Student: Which surface of the target, an archaeal peptidyl-tRNA hydrolase, does this antibody Fv cover?

The target sequence is: MAYFDLRAADEYKLVVLVREDLKMTRGKIAAQTGHAVVNCLLSVMKKDSKSFERWTLNNQPIIVLRVNSEKELFEFKAILDAQSINNSVVCDAGRTEVEPGTITCMGIGPAAASVIDKITGELKML

The starting design is: VH: QVQLVQSGAEVKKPGASVKVSCKAFGYTDLRNFIHWVRQAPGQGLEWVGWIYIKVGVTNYAQKFQGRVTMTRDTSISTAYMELSRLRSDDTAVYYCARHPLGKYGLDIWGQGTMVTVSS VL: DIQMTQSPSSVSASVGDRVTIACRASESISANLNWYQQRPGKAPQLLIYAATNLESGVPSRFSGSGSGTDFTLTINSLQPEDFATYYCQQIKNYPYTFGGGTKLEIK

Modelled complex:
């Protein structure tokens, strides 16, 4: 089995932006975050296996940050898309306290922390 | 006082390029878009595109794709719009306008830069 | 592209009048609409954002209404400084198109 040298490896992380303005319950936030993570991983495992592998080697860090509106979330999406950073928007299925089809959160990455932090690094943790 | 100050008027011949600057004063947050909007004499407003200042990524209206380049230099708080292969119907006042991330509107506008393309 | 149609293209009114200006989108934009005022020779200024919200410093005689495809800007009790051109702008999808403008002139 080959040993990999990680001396200069960049940290890789997955970030989830959650709409604080929706006032979701803790259980709802947990479920929506889970959807965001799964969607991002299904995409990145096919399109960018290097990022997936680096994230796994960093022990799969997941950071949850808050945004204050759907507008802010979609503006982050526009910036991420312009940089070709993997992301996935999550809609609510309509079985909770929010309207069906409501955009609740967005997963980002996994990707290099240095890249993601330039975009979302000033957002507060949930 | 928050303001955007643009470079002066330009007269160009068809086929040339023009680069307009937009310097920001009175704020330090880089999490904003600078939009460029033009207005031909006697006409309405036309959206050209935006640049997101913190990162430098851009989004252009399809009409201008391939002819417009937006850049910025954060060390001097300045955004730029360059339009190439000018033609007479590019004659317009070009405005820059600030859009803080997560806000809805263009809250601060530059004074405008007249670009005249004469054949 | 989402087309924004303003009506009327011009209106003549007197100080103290109430004026309404309409803006119609070619598809639903929810409340993703801004209104701008442009005085002659000046840059536009934001009046109303997200269809109904008054920008800070804008007089209360201005109001916006509507959602979906039909939007209205209302100016109550016109003042001399209100004679200008008004533009709506949709911000739902790129490109962020403007309406053709409504010029408000002194009768």

Tutor: It covers a helical face where A78 and I79 lie near the charged K71 and E75, and it reaches across to K118 and the loop residue E122. All structures and binding effects here come from computational prediction, not laboratory measurement. Binder residues carry H: or L: for heavy or light chain, target residues have no prefix, and numbering is sequential along each chain. Each step is compared with the working design, the best so far.

Student: Is this binder improved by H:K54Y/L:I91K?

Tutor: It appears not; predicted binding is far worse. H:K54 normally forms a salt bridge with E122 and a hydrogen bond to the K118 backbone, while the L:I91 backbone bonds to K71. The variant cannot be placed reliably. Removing a positive charge near E122 and adding one near K71 could both hurt.

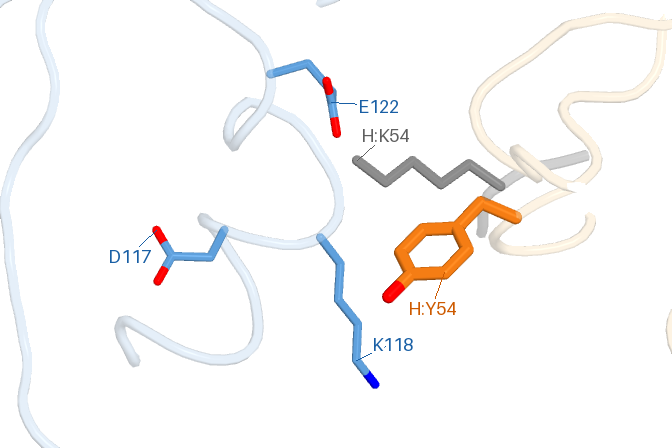
H:K54Y is shown with the old side chain gray, the new one orange, and target residues D117, K118 and E122 blue. In every panel, a dashed line is a polar contact in that particular model; the text goes by what most predictions agree on, which may be fewer bonds.

Student: I'm worried H:L101D/L:Y94R might wreck binding. Should I be?

Tutor: Yes, binding is predicted to worsen sharply. In the working design, H:L101 rests against E72 and F76, and L:Y94 against A78. No dependable pose emerges afterward, plausibly because aspartate brings negative charge to an acidic patch and arginine suits a small nonpolar residue poorly.

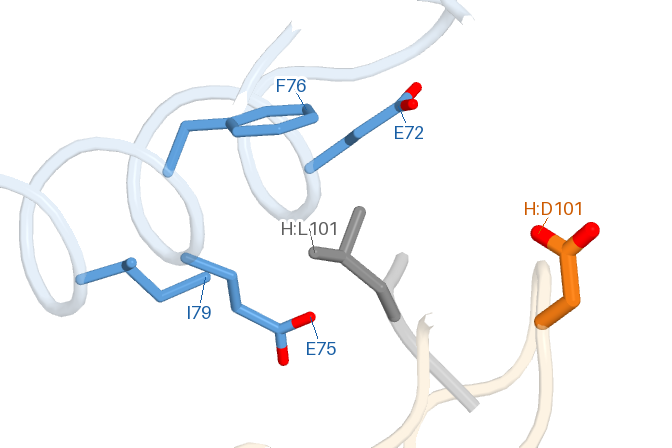
H:L101D is overlaid on the earlier pose, beside E72, E75, F76 and I79.

Student: Estimate whether L:N32Y improves, impairs, or maintains binding.

Tutor: It likely improves binding in the model. The asparagine in CDR-L1 has no lasting target contact, whereas tyrosine hydrogen-bonds to E70 and lies against K71. The longer side chain seems to span the gap, offering a hydroxyl to the acid and a ring to the lysine's hydrocarbon stem. This becomes the working design.

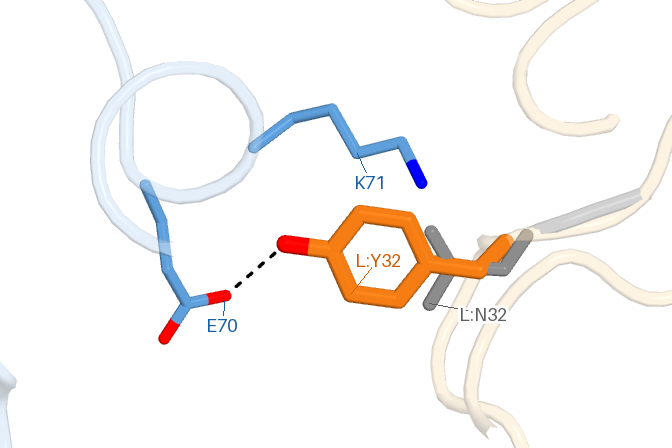
L:N32Y is shown with E70 and K71.

Student: Does H:R31N/L:Y32N make a better binder?

Tutor: Apparently not; computed binding weakens. H:N31 loses the arginine's salt bridge with E122, and L:N32 gives up E70 and K71, bonding to R54 as the pose shifts. The contacts of H:V55 with Q83 and L:Y94 with A78 also disappear. The pair probably loosens both ends of the interface.

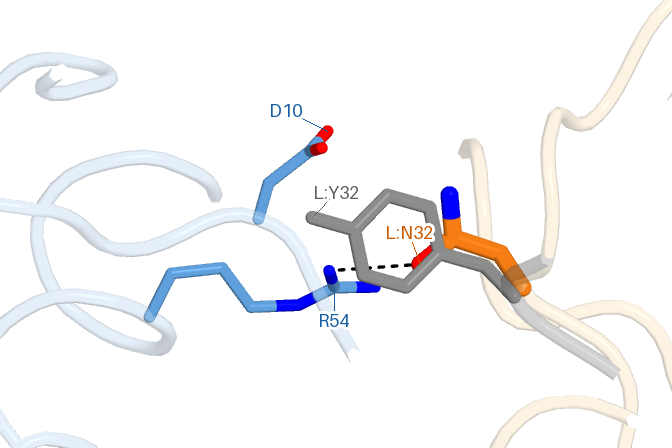
L:Y32N appears near D10 and R54, with the old binder laid onto the new pose.

Student: Should I worry that H:L101M/H:G102F might damage binding?

Tutor: Yes, the prediction is much worse. These CDR-H3 neighbors sit close to the helix, with H:L101 touching E72 and F76 and the H:G102 backbone bonding to E75. The variant has no trustworthy placement. A phenyl ring may not fit where glycine sits, although the methionine could contribute too.

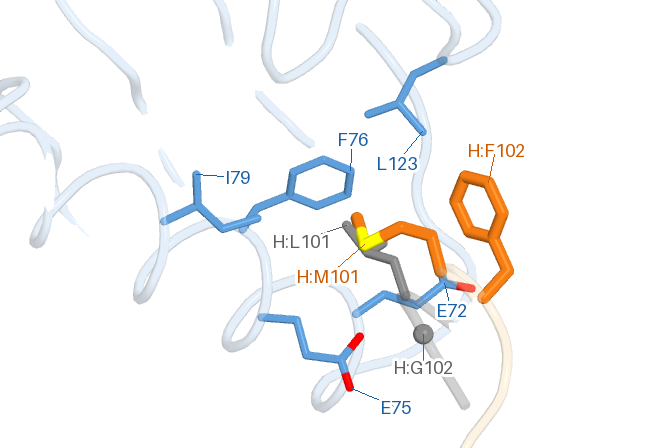
H:L101M/H:G102F is shown among E72, E75, F76, I79 and L123.

Student: Would you expect H:L101R/H:K103S to improve, impair, or maintain binding?

Tutor: I would expect it to impair binding severely. The antibody adopts a different pose, where H:R101 bonds to N59 and position H:103 trades faint contact with K71 and E75 for faint contact with L57. Every tested replacement of H:L101 fares badly, suggesting that leucine suits F76, but each comes with a second substitution.

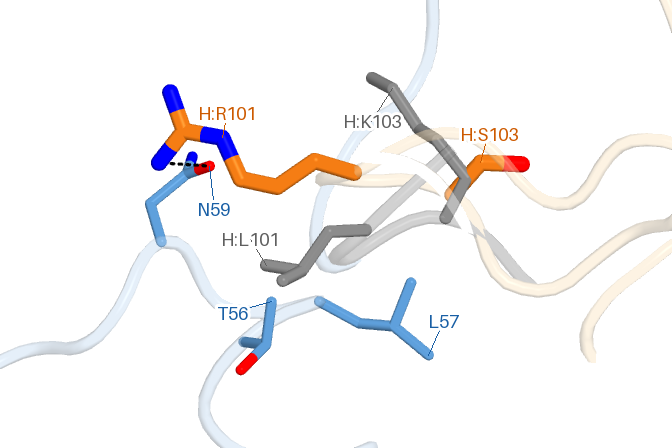
H:L101R/H:K103S appears near T56, L57 and N59, with the old binder laid onto the new pose.

Student: Is the binder improved by H:K103S/L:A31N?

Tutor: It appears so; predicted binding strengthens, and both substitutions join the working design. Serine at H:103 only grazes K71 and E75, as lysine does, and neither residue at L:31 holds a steady contact. Hydrogen bonds to K71 from L:Y96 and the L:I91 backbone are actually lost, so the contacts do not explain the gain.

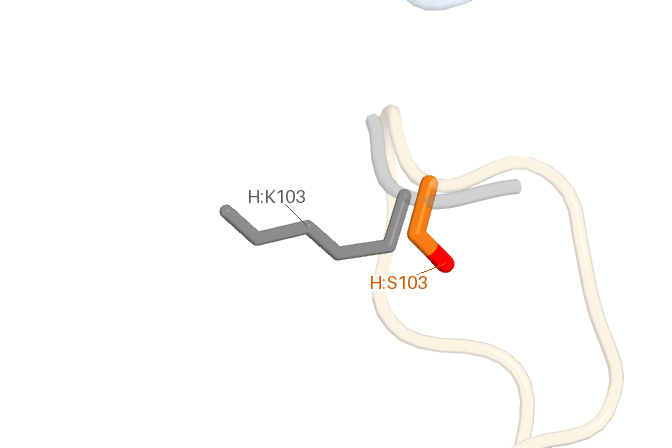
H:K103S is shown with no target residue close enough to draw.

Student: I'm concerned H:V57A/L:Y96Q might spoil binding. Should I be?

Tutor: No, it is predicted to enhance binding, and both are carried forward. In CDR-H2, H:V57 touches I79, A82 and Q83, while alanine keeps only Q83. L:Q96 drops the tyrosine's marginal contact with K71. Elsewhere, H:V55 meets K118 and the H:S103 backbone bonds to K71. Smaller side chains may let the loops settle differently, though neither substitution can be credited alone.

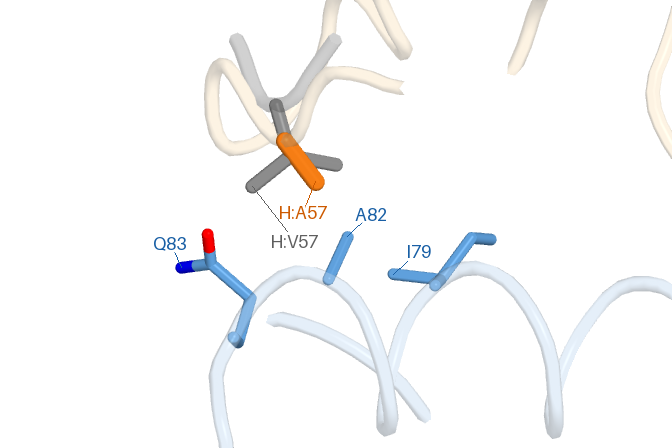
H:V57A is shown with I79, A82 and Q83.

Student: Estimate the effect of H:Y52L on binding.

Tutor: It likely impairs binding greatly, according to the prediction. Leucine still touches I79, as tyrosine does, but nearby H:K54 loses its hydrogen bond to the K118 backbone. The aromatic ring may support the shape of CDR-H2 in a way that a branched hydrophobic side chain cannot.

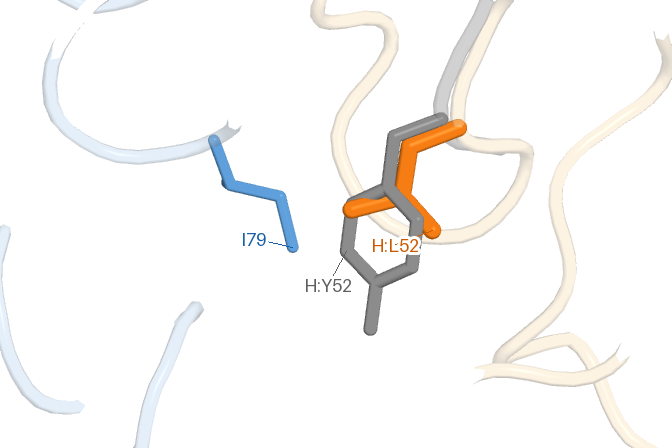
H:Y52L is shown beside I79.

Student: Does L:I91D/L:Y94F improve the binder?

Tutor: It appears not; modelled binding is about the same, so the working design stays. In CDR-L3, L:D91 replaces nonpolar contact with K71 by a salt bridge and a backbone hydrogen bond, while H:S103 loses its own bond to K71. These changes may cancel. L:F94 keeps the A78 contact, suggesting that the hydroxyl is dispensable.

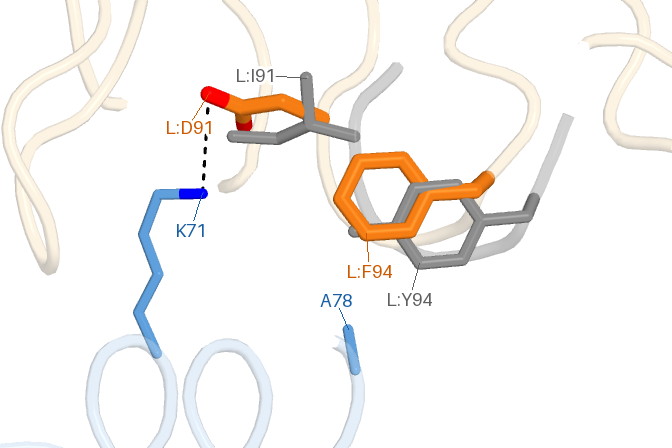
L:I91D/L:Y94F is shown with K71 and A78.

Student: I'm worried H:H99N/H:L106A might hurt binding. Should I be?

Tutor: No, it seems to leave predicted binding alone, and it is not adopted. The histidine's hydrogen bond to E75 fades to a slight touch with asparagine, while H:106 has no steady target contact either way. H:W50 gains contact with I79, which may compensate.

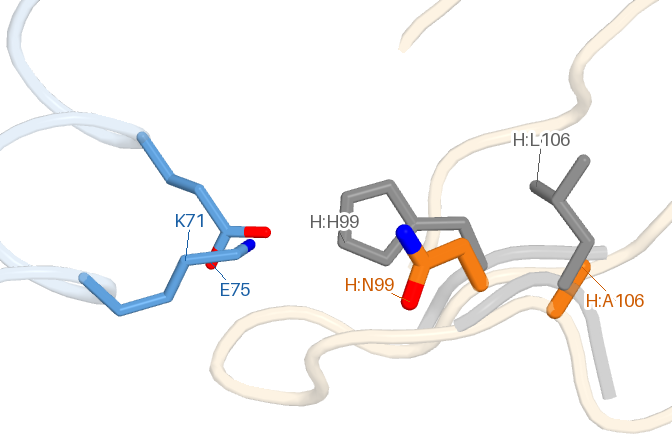
H:H99N/H:L106A is shown with K71 and E75.

Student: Is H:R31Y likely to improve, impair, or maintain binding?

Tutor: It is expected to impair binding. This CDR-H1 tyrosine lies against E122 but cannot reproduce the arginine's salt bridge. H:K54 also loses its links to E122 and the K118 backbone. I infer that this edge of the site needs complementary charge more than surface coverage.

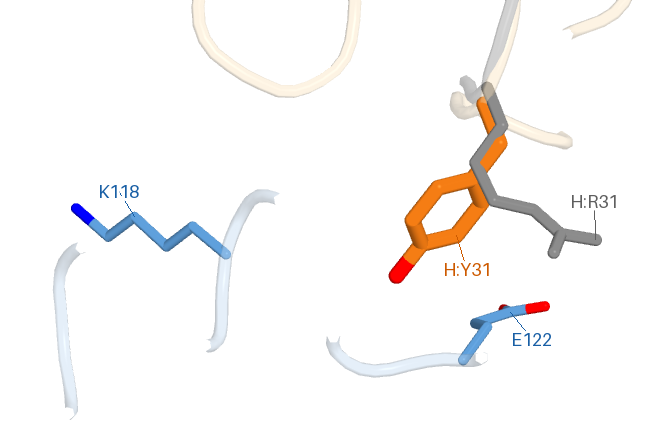
H:R31Y is shown with K118 and E122.

Student: Is the design improved by H:K54D/H:S103R?

Tutor: It appears not; computed binding worsens. H:D54 merely brushes K118, losing the lysine's hydrogen bond there and its salt bridge with E122. H:R103 preserves the backbone bond to K71. Charge reversal near E122 is therefore the likelier cause, though it is not tested alone.

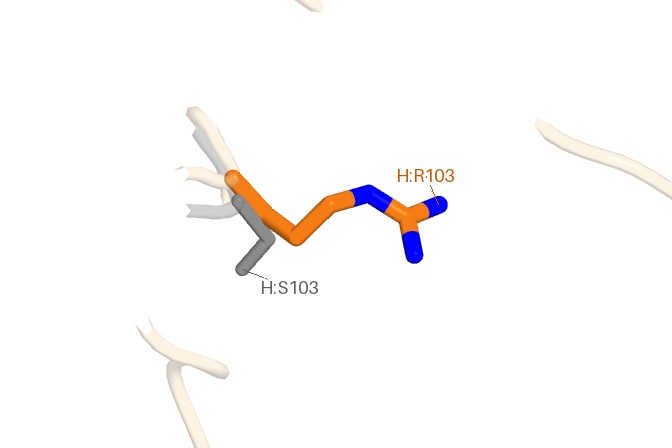
H:S103R is shown with no target residue within drawing range.

Student: Should I fear that L:Y94H will disrupt binding?

Tutor: No, predicted binding hardly moves, and the working design keeps tyrosine. Histidine only skims A78, where the larger ring makes fuller contact. Together with the phenylalanine variant, this suggests that L:94 tolerates several kinds of ring.

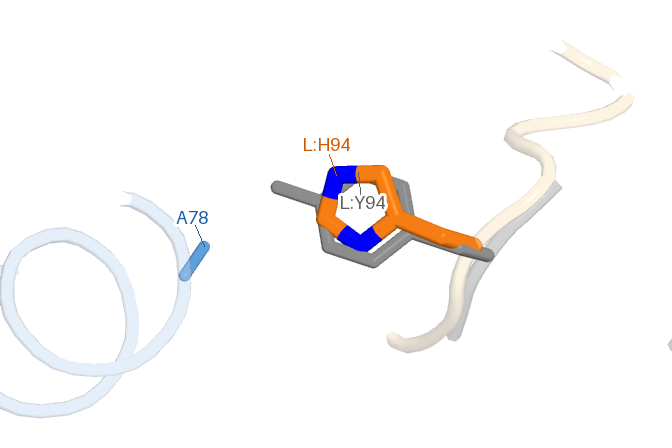
L:Y94H is shown beside A78.

Student: Estimate whether H:Y104R/L:Y32A improves, impairs, or maintains binding.

Tutor: It likely impairs binding in the model. Both tyrosines lean on K71, and L:Y32 also bonds to E70. Alanine reaches neither residue, while arginine scarcely meets K71 and shares its charge. New contacts from H:H99 to K71 and E75 apparently cannot make up for the rings.

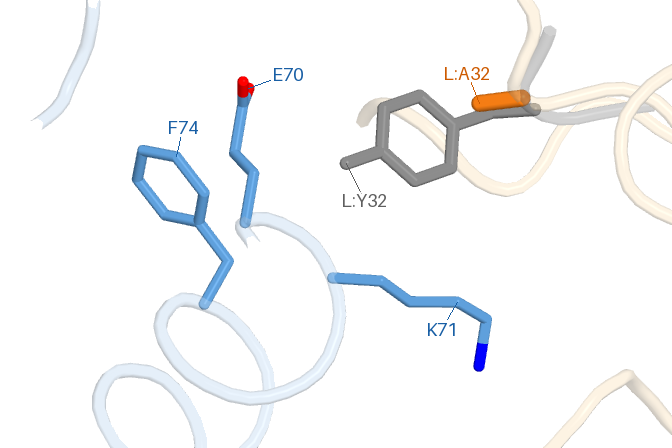
L:Y32A is shown with E70, K71 and F74.

Student: Is this binder improved by H:S103K?

Tutor: It appears not; predicted binding is essentially unchanged, so serine stays. Restoring lysine exchanges the backbone bond to K71 for glancing contact with K71 and E75. This hints that L:A31N matters in the earlier paired gain, although the surrounding design now differs.

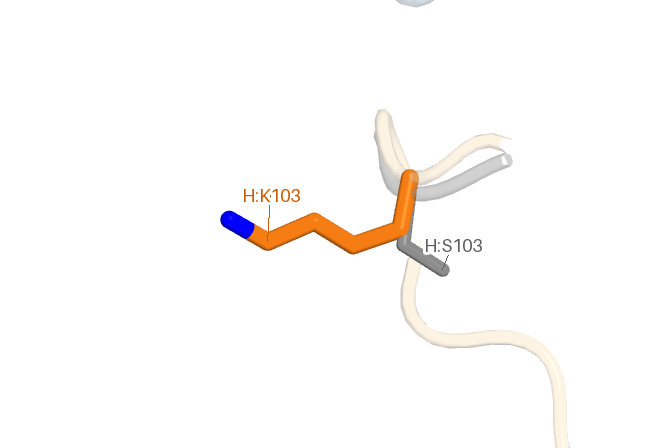
H:S103K is shown with no target residue near enough to include.

Student: I'm worried H:F33K/H:Y104W might ruin binding. Should I be?

Tutor: Yes, binding is predicted to fall steeply. H:F33 covers E75 and I79; lysine still touches I79 and adds a salt bridge with E75, and H:W104 retains the K71 contact. However, the H:G102 backbone loses E75 and L:I91 loses K71. The lysine may compete for E75, or the bulkier tryptophan may displace CDR-H3.

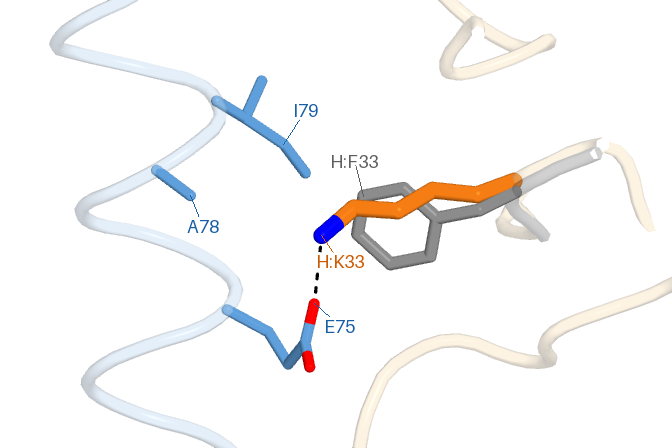
H:F33K is shown with E75, A78 and I79.

Student: Which design ranks best overall?

Tutor: The working design carrying H:V57A/H:K103S/L:A31N/L:N32Y/L:Y96Q does. It is predicted to bind far better than the start, with a confidently modelled interface.

Its sequence is: VH: QVQLVQSGAEVKKPGASVKVSCKAFGYTDLRNFIHWVRQAPGQGLEWVGWIYIKVGATNYAQKFQGRVTMTRDTSISTAYMELSRLRSDDTAVYYCARHPLGSYGLDIWGQGTMVTVSS VL: DIQMTQSPSSVSASVGDRVTIACRASESISNYLNWYQQRPGKAPQLLIYAATNLESGVPSRFSGSGSGTDFTLTINSLQPEDFATYYCQQIKNYPQTFGGGTKLEIK

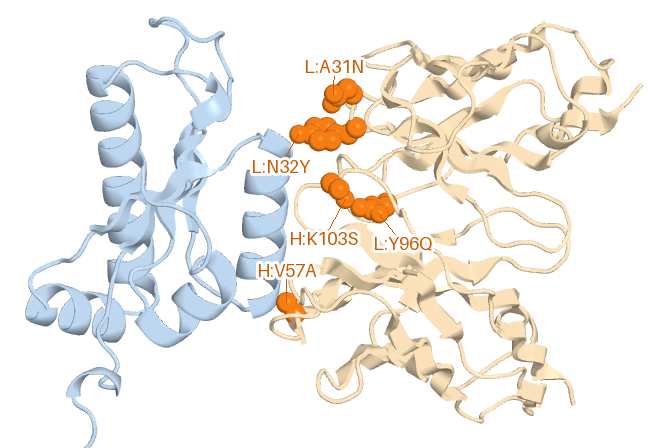
The final complex shows the target pale blue and the binder pale orange, with side chains that differ from the start as orange spheres.

Student: What does this target want from a binder?

Tutor: The predictions favor positive side chains at H:31 and H:54 facing E122, and tyrosines at L:32 and H:104 around K71, with L:Y32 also reaching E70. Between those ends, they favor aromatic H:F33 and H:Y52 over I79, leucine at H:101 against F76, and glycine at H:102 with its backbone toward E75. Single substitutions support L:Y32, H:Y52 and H:R31 directly; the rest are inferred from pairs. A small H:57 with glutamine at L:96 also does well, while L:94 and H:103 allow some variety.

They disfavor removing positive charge near E122, putting charge at H:101, crowding H:102, or giving up the rings over I79. A new salt bridge is no guarantee of better predicted binding when neighboring contacts are lost along with it.